Designing a nanobody against a bacterial glycine–tRNA ligase

The target was glycine–tRNA ligase from a Desulfobacterales bacterium, the enzyme that attaches glycine to its tRNA. The sequence used may represent a single domain. The site was a helical surface mixing aromatic and aliphatic side chains with polar groups and several arginines.

Target sequence: MADTDLLFKFFDSYEAEAKRVTGEGLILPAYDYVLKCSHTFNVLDARGAISVTERTGFISRVRNLARLVAQGYLKQREEMDYPLKSKAAACEKE

Starting nanobody: QVQLQESGGGLVQAGGSLRLSCAVSGSNVSDIIGGWYRQAPGKQREFVASIFEGGTEMYRDSVKGRFTISRDNAKNTVYLQMNSLKPEDTAVYYCNALVFSDGPGPYVRNYWGQGTQVTVSS

The predicted pose of the binder on its target:
């Protein structure tokens, strides 16, 4: 059985990788990391390693990762379908 | 607490269509990330499609344009419409649900169905 301290580090690493690869447009690998976060959280929760007050925070972190992946996918599709529009929009924000 | 039941698999010729259904109980289909994965013999389970809480549909590149994921709130069901099927699509298809803050426990659970076989003959 993996140590609970190690599992918390895995969760943090998977979360970081999900964010990093989403930013790189690697959306399916990003979603894999979201699911790894979910699994790691479930294992920690099943072992009683997560307090009631901590649980809500972990749930929010996983949900936010999923939202980032969905947003990253939409952005990727928009850039593939409308590259001139995406370029113009980026210039306006500057 | 959440249960997923797939149906709609079968044998179809290349170029044909199938619609897979995933009946969800124990949570509302509008409140989950519903999805489909598939696994061919000797291969790892691979992502096919998901529909996110906000309605965003995400697809594996090899099925985009041929497959459509959707949900029906009245029937509490997630669907995968598979058109222009190829022999490479042959696999066991698994319904998946990522559920947030359901029922008596505020937690994240990743639920799986038992799978339905899809076989595409050339």

Every structure and binding effect described here was computed rather than measured. Residues are numbered sequentially along each chain, without an antibody numbering scheme. Each design was made from and compared with the best so far, called the parent.

1. Changing threonine 56 to valine in CDR2 was favored by the calculation. Threonine had rested against target Ala70 and Leu74, whereas valine kept only Ala70. Replacing a hydroxyl with a methyl probably suited this nonpolar patch, and the design became the parent.

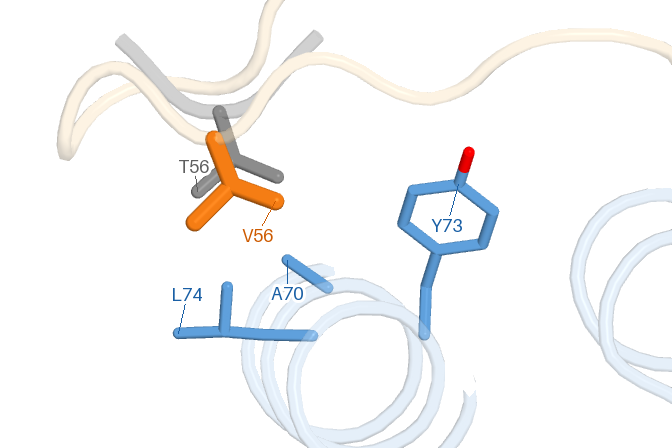
Threonine 56 to valine, with the old side chain gray, the new one orange, and target Ala70, Tyr73 and Leu74 blue. In every panel, a dashed line is a polar contact in that particular model; the text counts only contacts that most of the models share.

2. Isoleucine 33 to leucine in CDR1, with phenylalanine 100 to proline in CDR3, was strongly disfavored. The isoleucine had only grazed the target, but the phenylalanine had covered target Ile59, Val62 and Arg63. No reliable binding arrangement emerged. Losing the ring and constraining the backbone may have hurt, though neither change was tested alone.

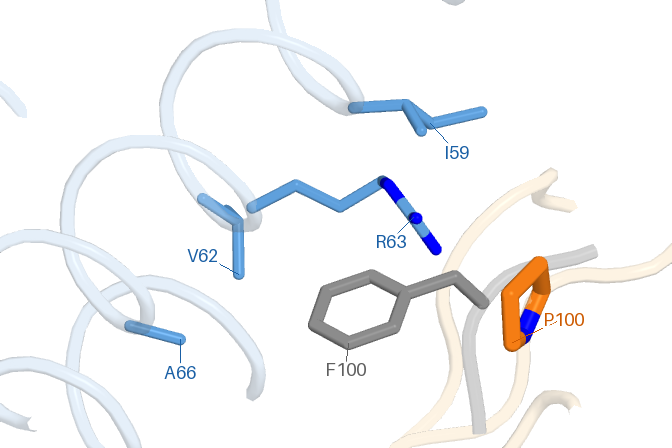
Phenylalanine 100 to proline beside target Ile59, Val62, Arg63 and Ala66.

3. The calculation heavily disfavored isoleucine 33 to glutamine combined with valine 56 to methionine. Glutamine hydrogen-bonded to target Tyr31, as did binder Ser50, and methionine reached beyond target Ala70 to Tyr73 and Leu74. These added contacts did not explain the setback, although burying a polar amide could have been costly.

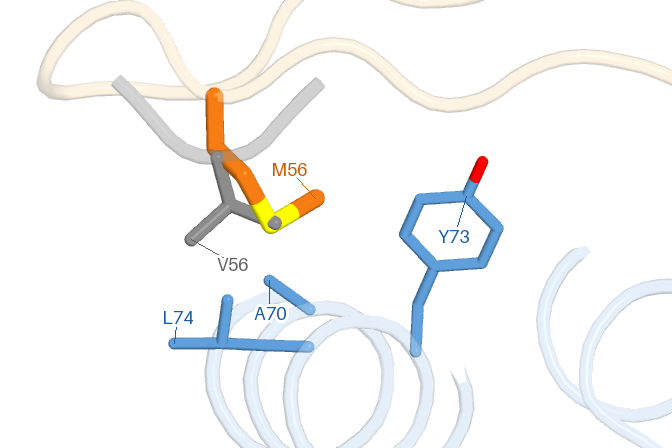
Valine 56 to methionine near target Ala70, Tyr73 and Leu74.

4. Two CDR3 changes, leucine 98 to threonine and phenylalanine 100 to aspartate, were sharply disfavored together. The leucine had leaned on target Leu35, and the complex could no longer be modelled with confidence. Both replacements removed hydrophobic surface, a loss that an acid near target Arg63 apparently could not offset.

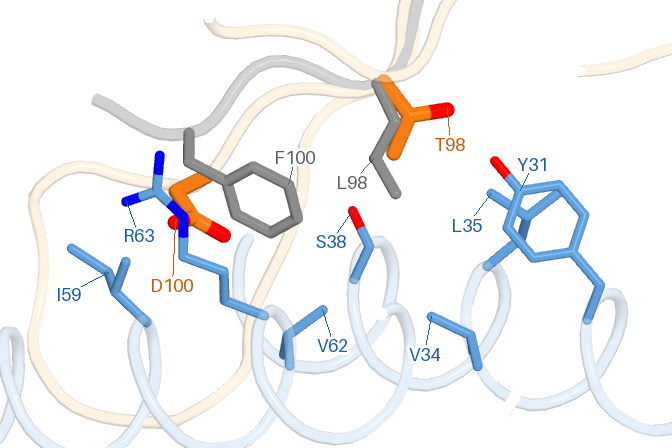
Leucine 98 to threonine and phenylalanine 100 to aspartate, overlaid on the parent's pose, with target residues including Leu35, Val62 and Arg63.

5. Aspartate 31 to tryptophan in CDR1 left the prediction about the same. Aspartate had brushed target Arg63, while the large indole found no steady partner. Binder Ile32 and Ile33 gained contacts as binder Phe47 and Phe100 lost some, perhaps an even trade. The parent stayed.

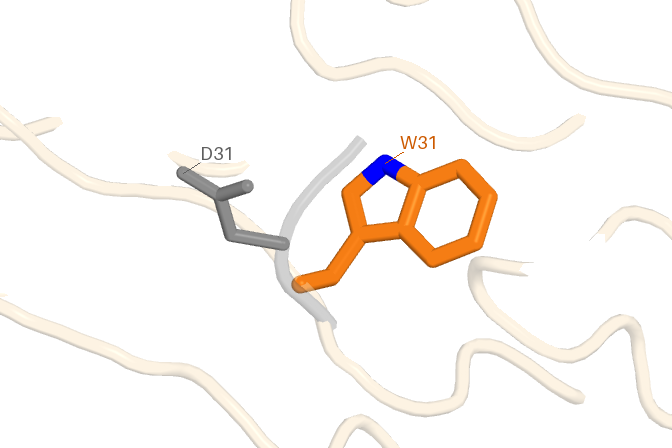
Aspartate 31 to tryptophan, with the parent overlaid on the new pose and no target residue close enough to draw.

6. The calculation was indifferent to serine 101 to alanine in CDR3. Both residues merely skimmed target Ile59, suggesting that the hydroxyl contributed little. Serine was retained.

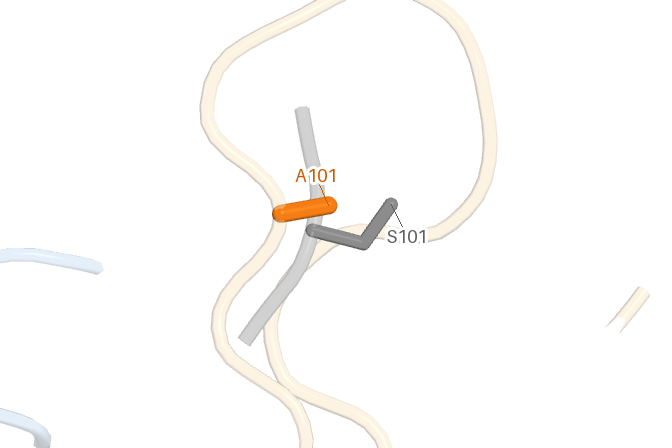
Serine 101 to alanine, with no target residue near enough to show.

7. Pairing leucine 98 to isoleucine with phenylalanine 100 to glutamate was strongly disfavored. The parent's contacts with target Leu35, Ile59, Val62 and Arg63 gave way to an uncertain placement. A charge beside hydrophobic residues was a plausible cause, but isoleucine's different branching could also have mattered.

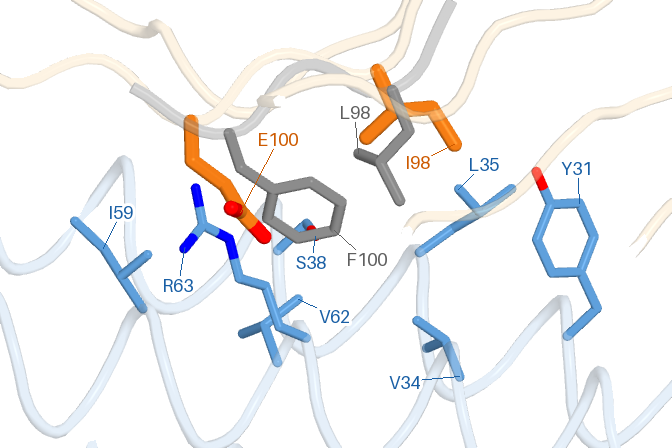
Leucine 98 to isoleucine and phenylalanine 100 to glutamate, with target residues including Leu35, Ile59, Val62 and Arg63.

8. On its own, phenylalanine 100 to isoleucine was neither favored nor disfavored. Isoleucine gave up target Ile59 and Val62 but stayed against Arg63, adding a backbone hydrogen bond to it. Binder Glu53 lost its salt bridge to that arginine, while binder Met58 and Pro106 gained contacts. An aromatic ring thus seemed dispensable here, though the change was not kept.

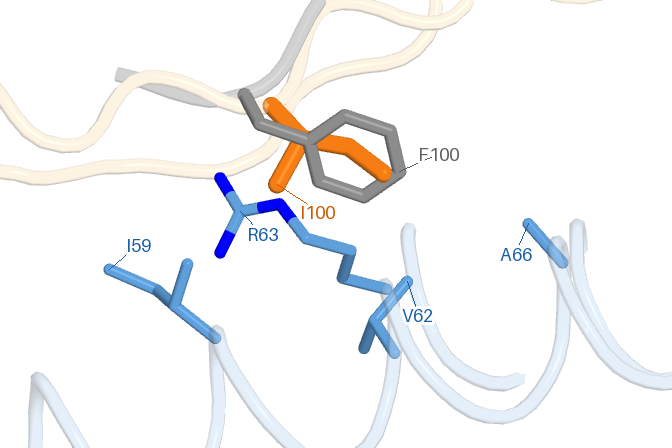
Phenylalanine 100 to isoleucine among target Ile59, Val62, Arg63 and Ala66.

9. Phenylalanine 100 to tyrosine came out level with the parent and was set aside. The ring still lay against target Val62 and Arg63, although no longer against Ile59. The position appeared to accept several bulky, largely hydrophobic side chains.

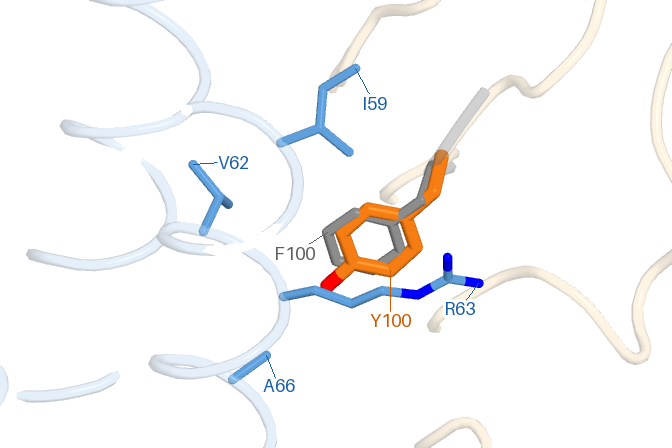
Phenylalanine 100 to tyrosine beside target Ile59, Val62, Arg63 and Ala66.

10. Leucine 98 to glutamate plus tyrosine 107 to leucine, both in CDR3, was heavily disfavored by the calculation. The tyrosine had contacted target Phe41, Arg55 and Ile59, and the new design had no dependable docked structure. Either losing that ring or bringing a charge toward target Leu35 could have been responsible.

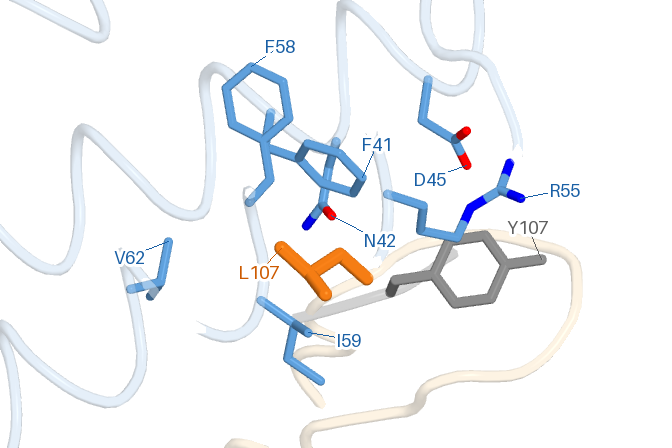
Tyrosine 107 to leucine, with target residues including Phe41, Arg55 and Ile59.

11. Changing proline 106 to phenylalanine in CDR3 made little difference to the calculation. Proline had lacked a stable contact, and the new ring settled against target Arg55. That extra packing brought no evident benefit, so the parent remained.

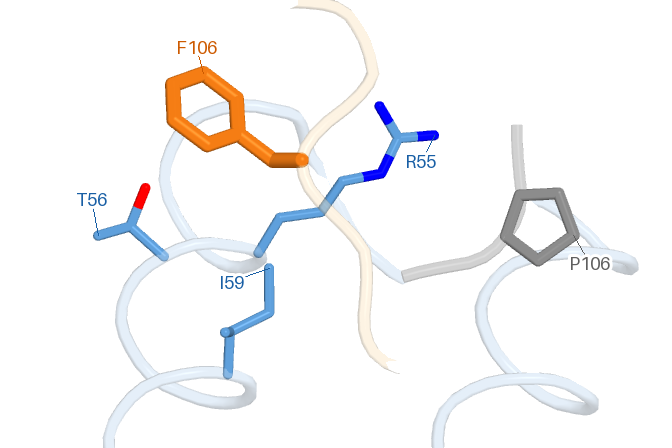
Proline 106 to phenylalanine near target Arg55, Thr56 and Ile59, with the parent overlaid on the new pose.

12. Phenylalanine 52 to tyrosine in CDR2 was strongly disfavored. Both rings touched target Tyr31, Ala66 and Ala70. Elsewhere, binder Met58 lost target Leu28, while binder Tyr37 gained a hydrogen bond to target Asp32. The contacts offered no clear explanation, but the added hydroxyl may have been poorly accommodated in a snug, nonpolar spot.

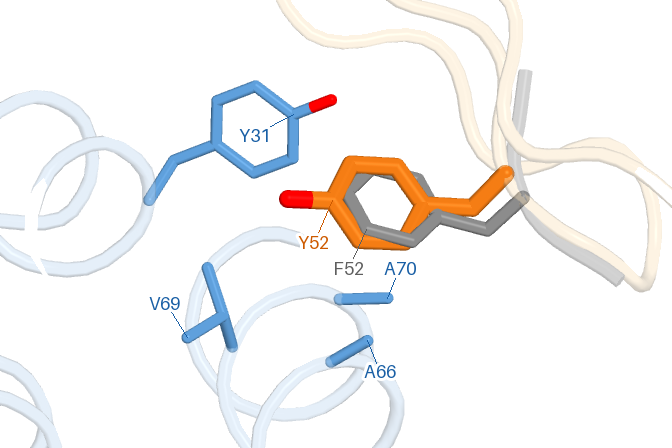
Phenylalanine 52 to tyrosine among target Tyr31, Ala66, Val69 and Ala70.

13. The calculation favored proline 106 to glycine together with valine 108 to threonine in CDR3. Glycine made a backbone hydrogen bond to target Arg55, possibly helped by its flexibility. Threonine lost target Ile59 but preserved valine's packing against Ser38, Phe41 and Val62 and its backbone bond to Asn42, while adding a hydrogen bond to Ser38. Either change could have supplied the gain, and both passed into the new parent.

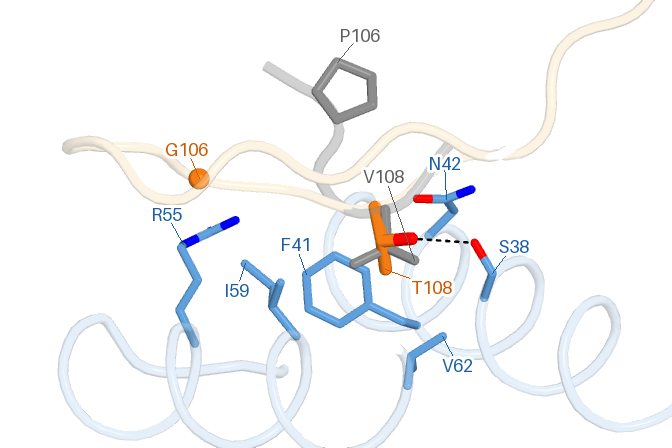
Proline 106 to glycine and valine 108 to threonine, with target Ser38, Phe41, Asn42, Arg55, Ile59 and Val62.

14. In CDR2, serine 50 to leucine and glycine 54 to glutamate were jointly favored. Leucine packed against target Tyr31, which serine had hardly reached. Glutamate lightly touched target Arg67, Ala70 and Gln71, where glycine had no lasting contact. Among other shifts, binder Asp31 gained a salt bridge to target Arg63, and binder Ile33 met target Tyr31 as binder Phe47 and Met58 left it. Hydrophobic coverage and charge complementarity may both have helped, and both changes were carried forward.

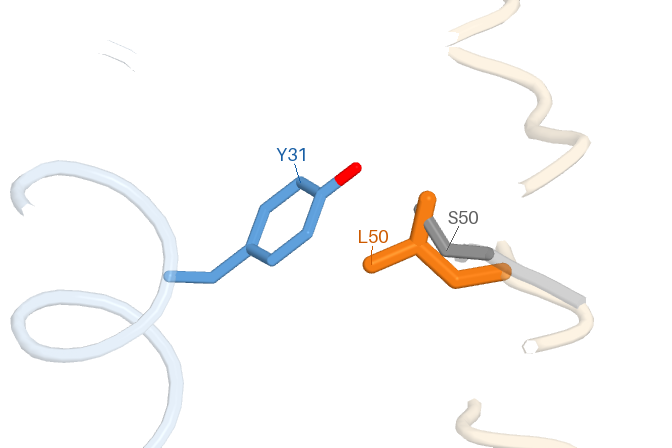
Serine 50 to leucine beside target Tyr31.

15. Phenylalanine 52 to isoleucine was disfavored by the calculation. The ring had spanned target Tyr31, Val69 and Ala70, but isoleucine reached only Ala70. New backbone hydrogen bonds formed nearby, yet binder Glu53 lost target Arg63 and binder Thr108 lost a hydrogen bond to target Ser38. Together with the tyrosine result, this suggested a need for both phenylalanine's shape and its nonpolar edge.

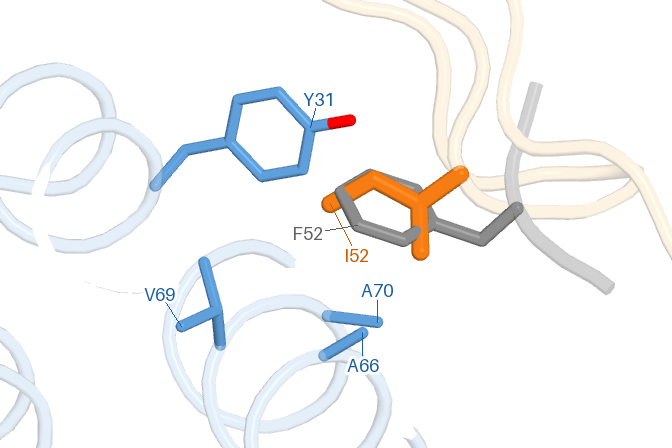
Phenylalanine 52 to isoleucine near target Tyr31, Ala66, Val69 and Ala70.

16. Glutamate 54 to aspartate, with asparagine 110 to leucine in CDR3, was roughly neutral. The shorter acid hydrogen-bonded to target Gln71, and leucine sat against target Leu35 as asparagine had. Preserving the charge and the packing may explain the tie. Neither change was adopted.

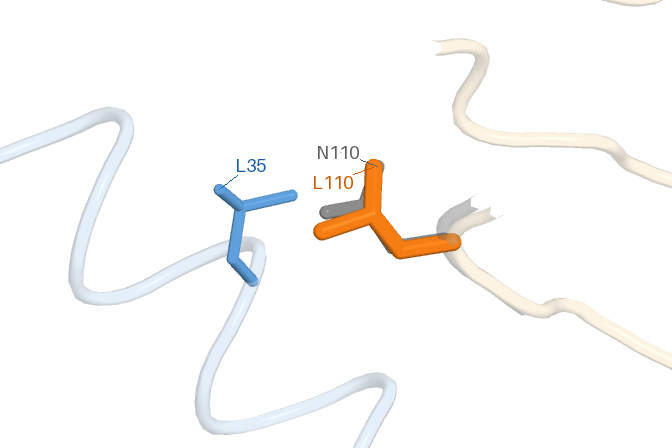
Asparagine 110 to leucine beside target Leu35.

17. The calculation showed no real preference for glutamate 53 to leucine in CDR2 combined with tyrosine 107 to methionine. Leucine still lay along target Arg63, but the salt bridges from binder positions 53 and 31 disappeared, while binder Glu54 gained packing against target Arg67. Methionine, like the parent's tyrosine, only brushed target Phe41 and Ile59. Those salt bridges seemed replaceable in this setting, and the parent was kept.

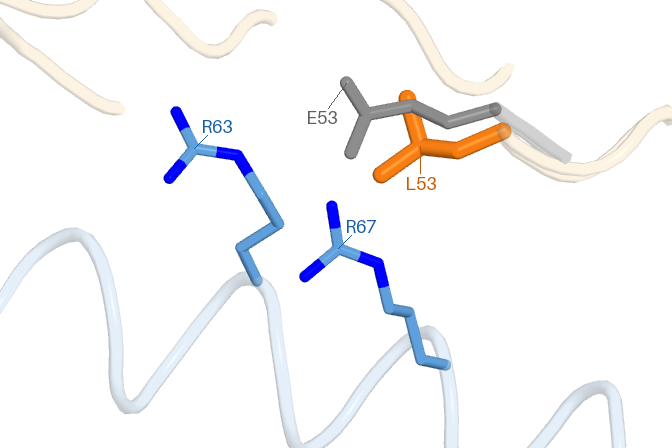
Glutamate 53 to leucine near target Arg63 and Arg67.

Design 14 was the best overall, strongly favored over the starting nanobody and with a confidently predicted interface. It carried serine 50 to leucine, glycine 54 to glutamate, threonine 56 to valine, proline 106 to glycine and valine 108 to threonine.

Final sequence: QVQLQESGGGLVQAGGSLRLSCAVSGSNVSDIIGGWYRQAPGKQREFVALIFEEGVEMYRDSVKGRFTISRDNAKNTVYLQMNSLKPEDTAVYYCNALVFSDGPGGYTRNYWGQGTQVTVSS

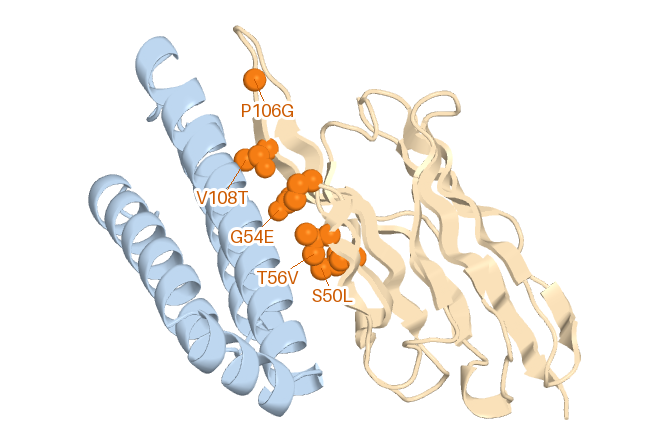
The final complex, with the target pale blue, the binder pale orange, and side chains that differ from the start as orange spheres.

For this target, the predictions favored hydrophobic coverage supported by well-placed polar groups. Binder Ile33, Leu50 and Phe52 gathered around target Tyr31, with phenylalanine preferred at 52 over both alternatives tried. Nonpolar binder Val56 covered target Ala70 and Leu74, and binder Phe47 and Met58 met target Leu28. In CDR3, the favored designs kept Leu98 against target Leu35 and Phe100 against target Val62 and Arg63, although isoleucine or tyrosine also served at 100.

Around that core, the predictions favored binder Gly106 and Thr108 as a pair, hydrogen-bonding to target Arg55, Ser38 and Asn42. Binder Asp31, Glu53 and Asp102 formed salt bridges with target Arg63, though not all appeared necessary, and binder Glu54 sat near target Arg67. The predictions argued against adding a hydroxyl or removing the ring at binder position 52. Less certainly, because those changes came in pairs, they also argued against polar residues at 98 and acids or proline at 100. Extra contacts alone were a poor guide to better predicted binding.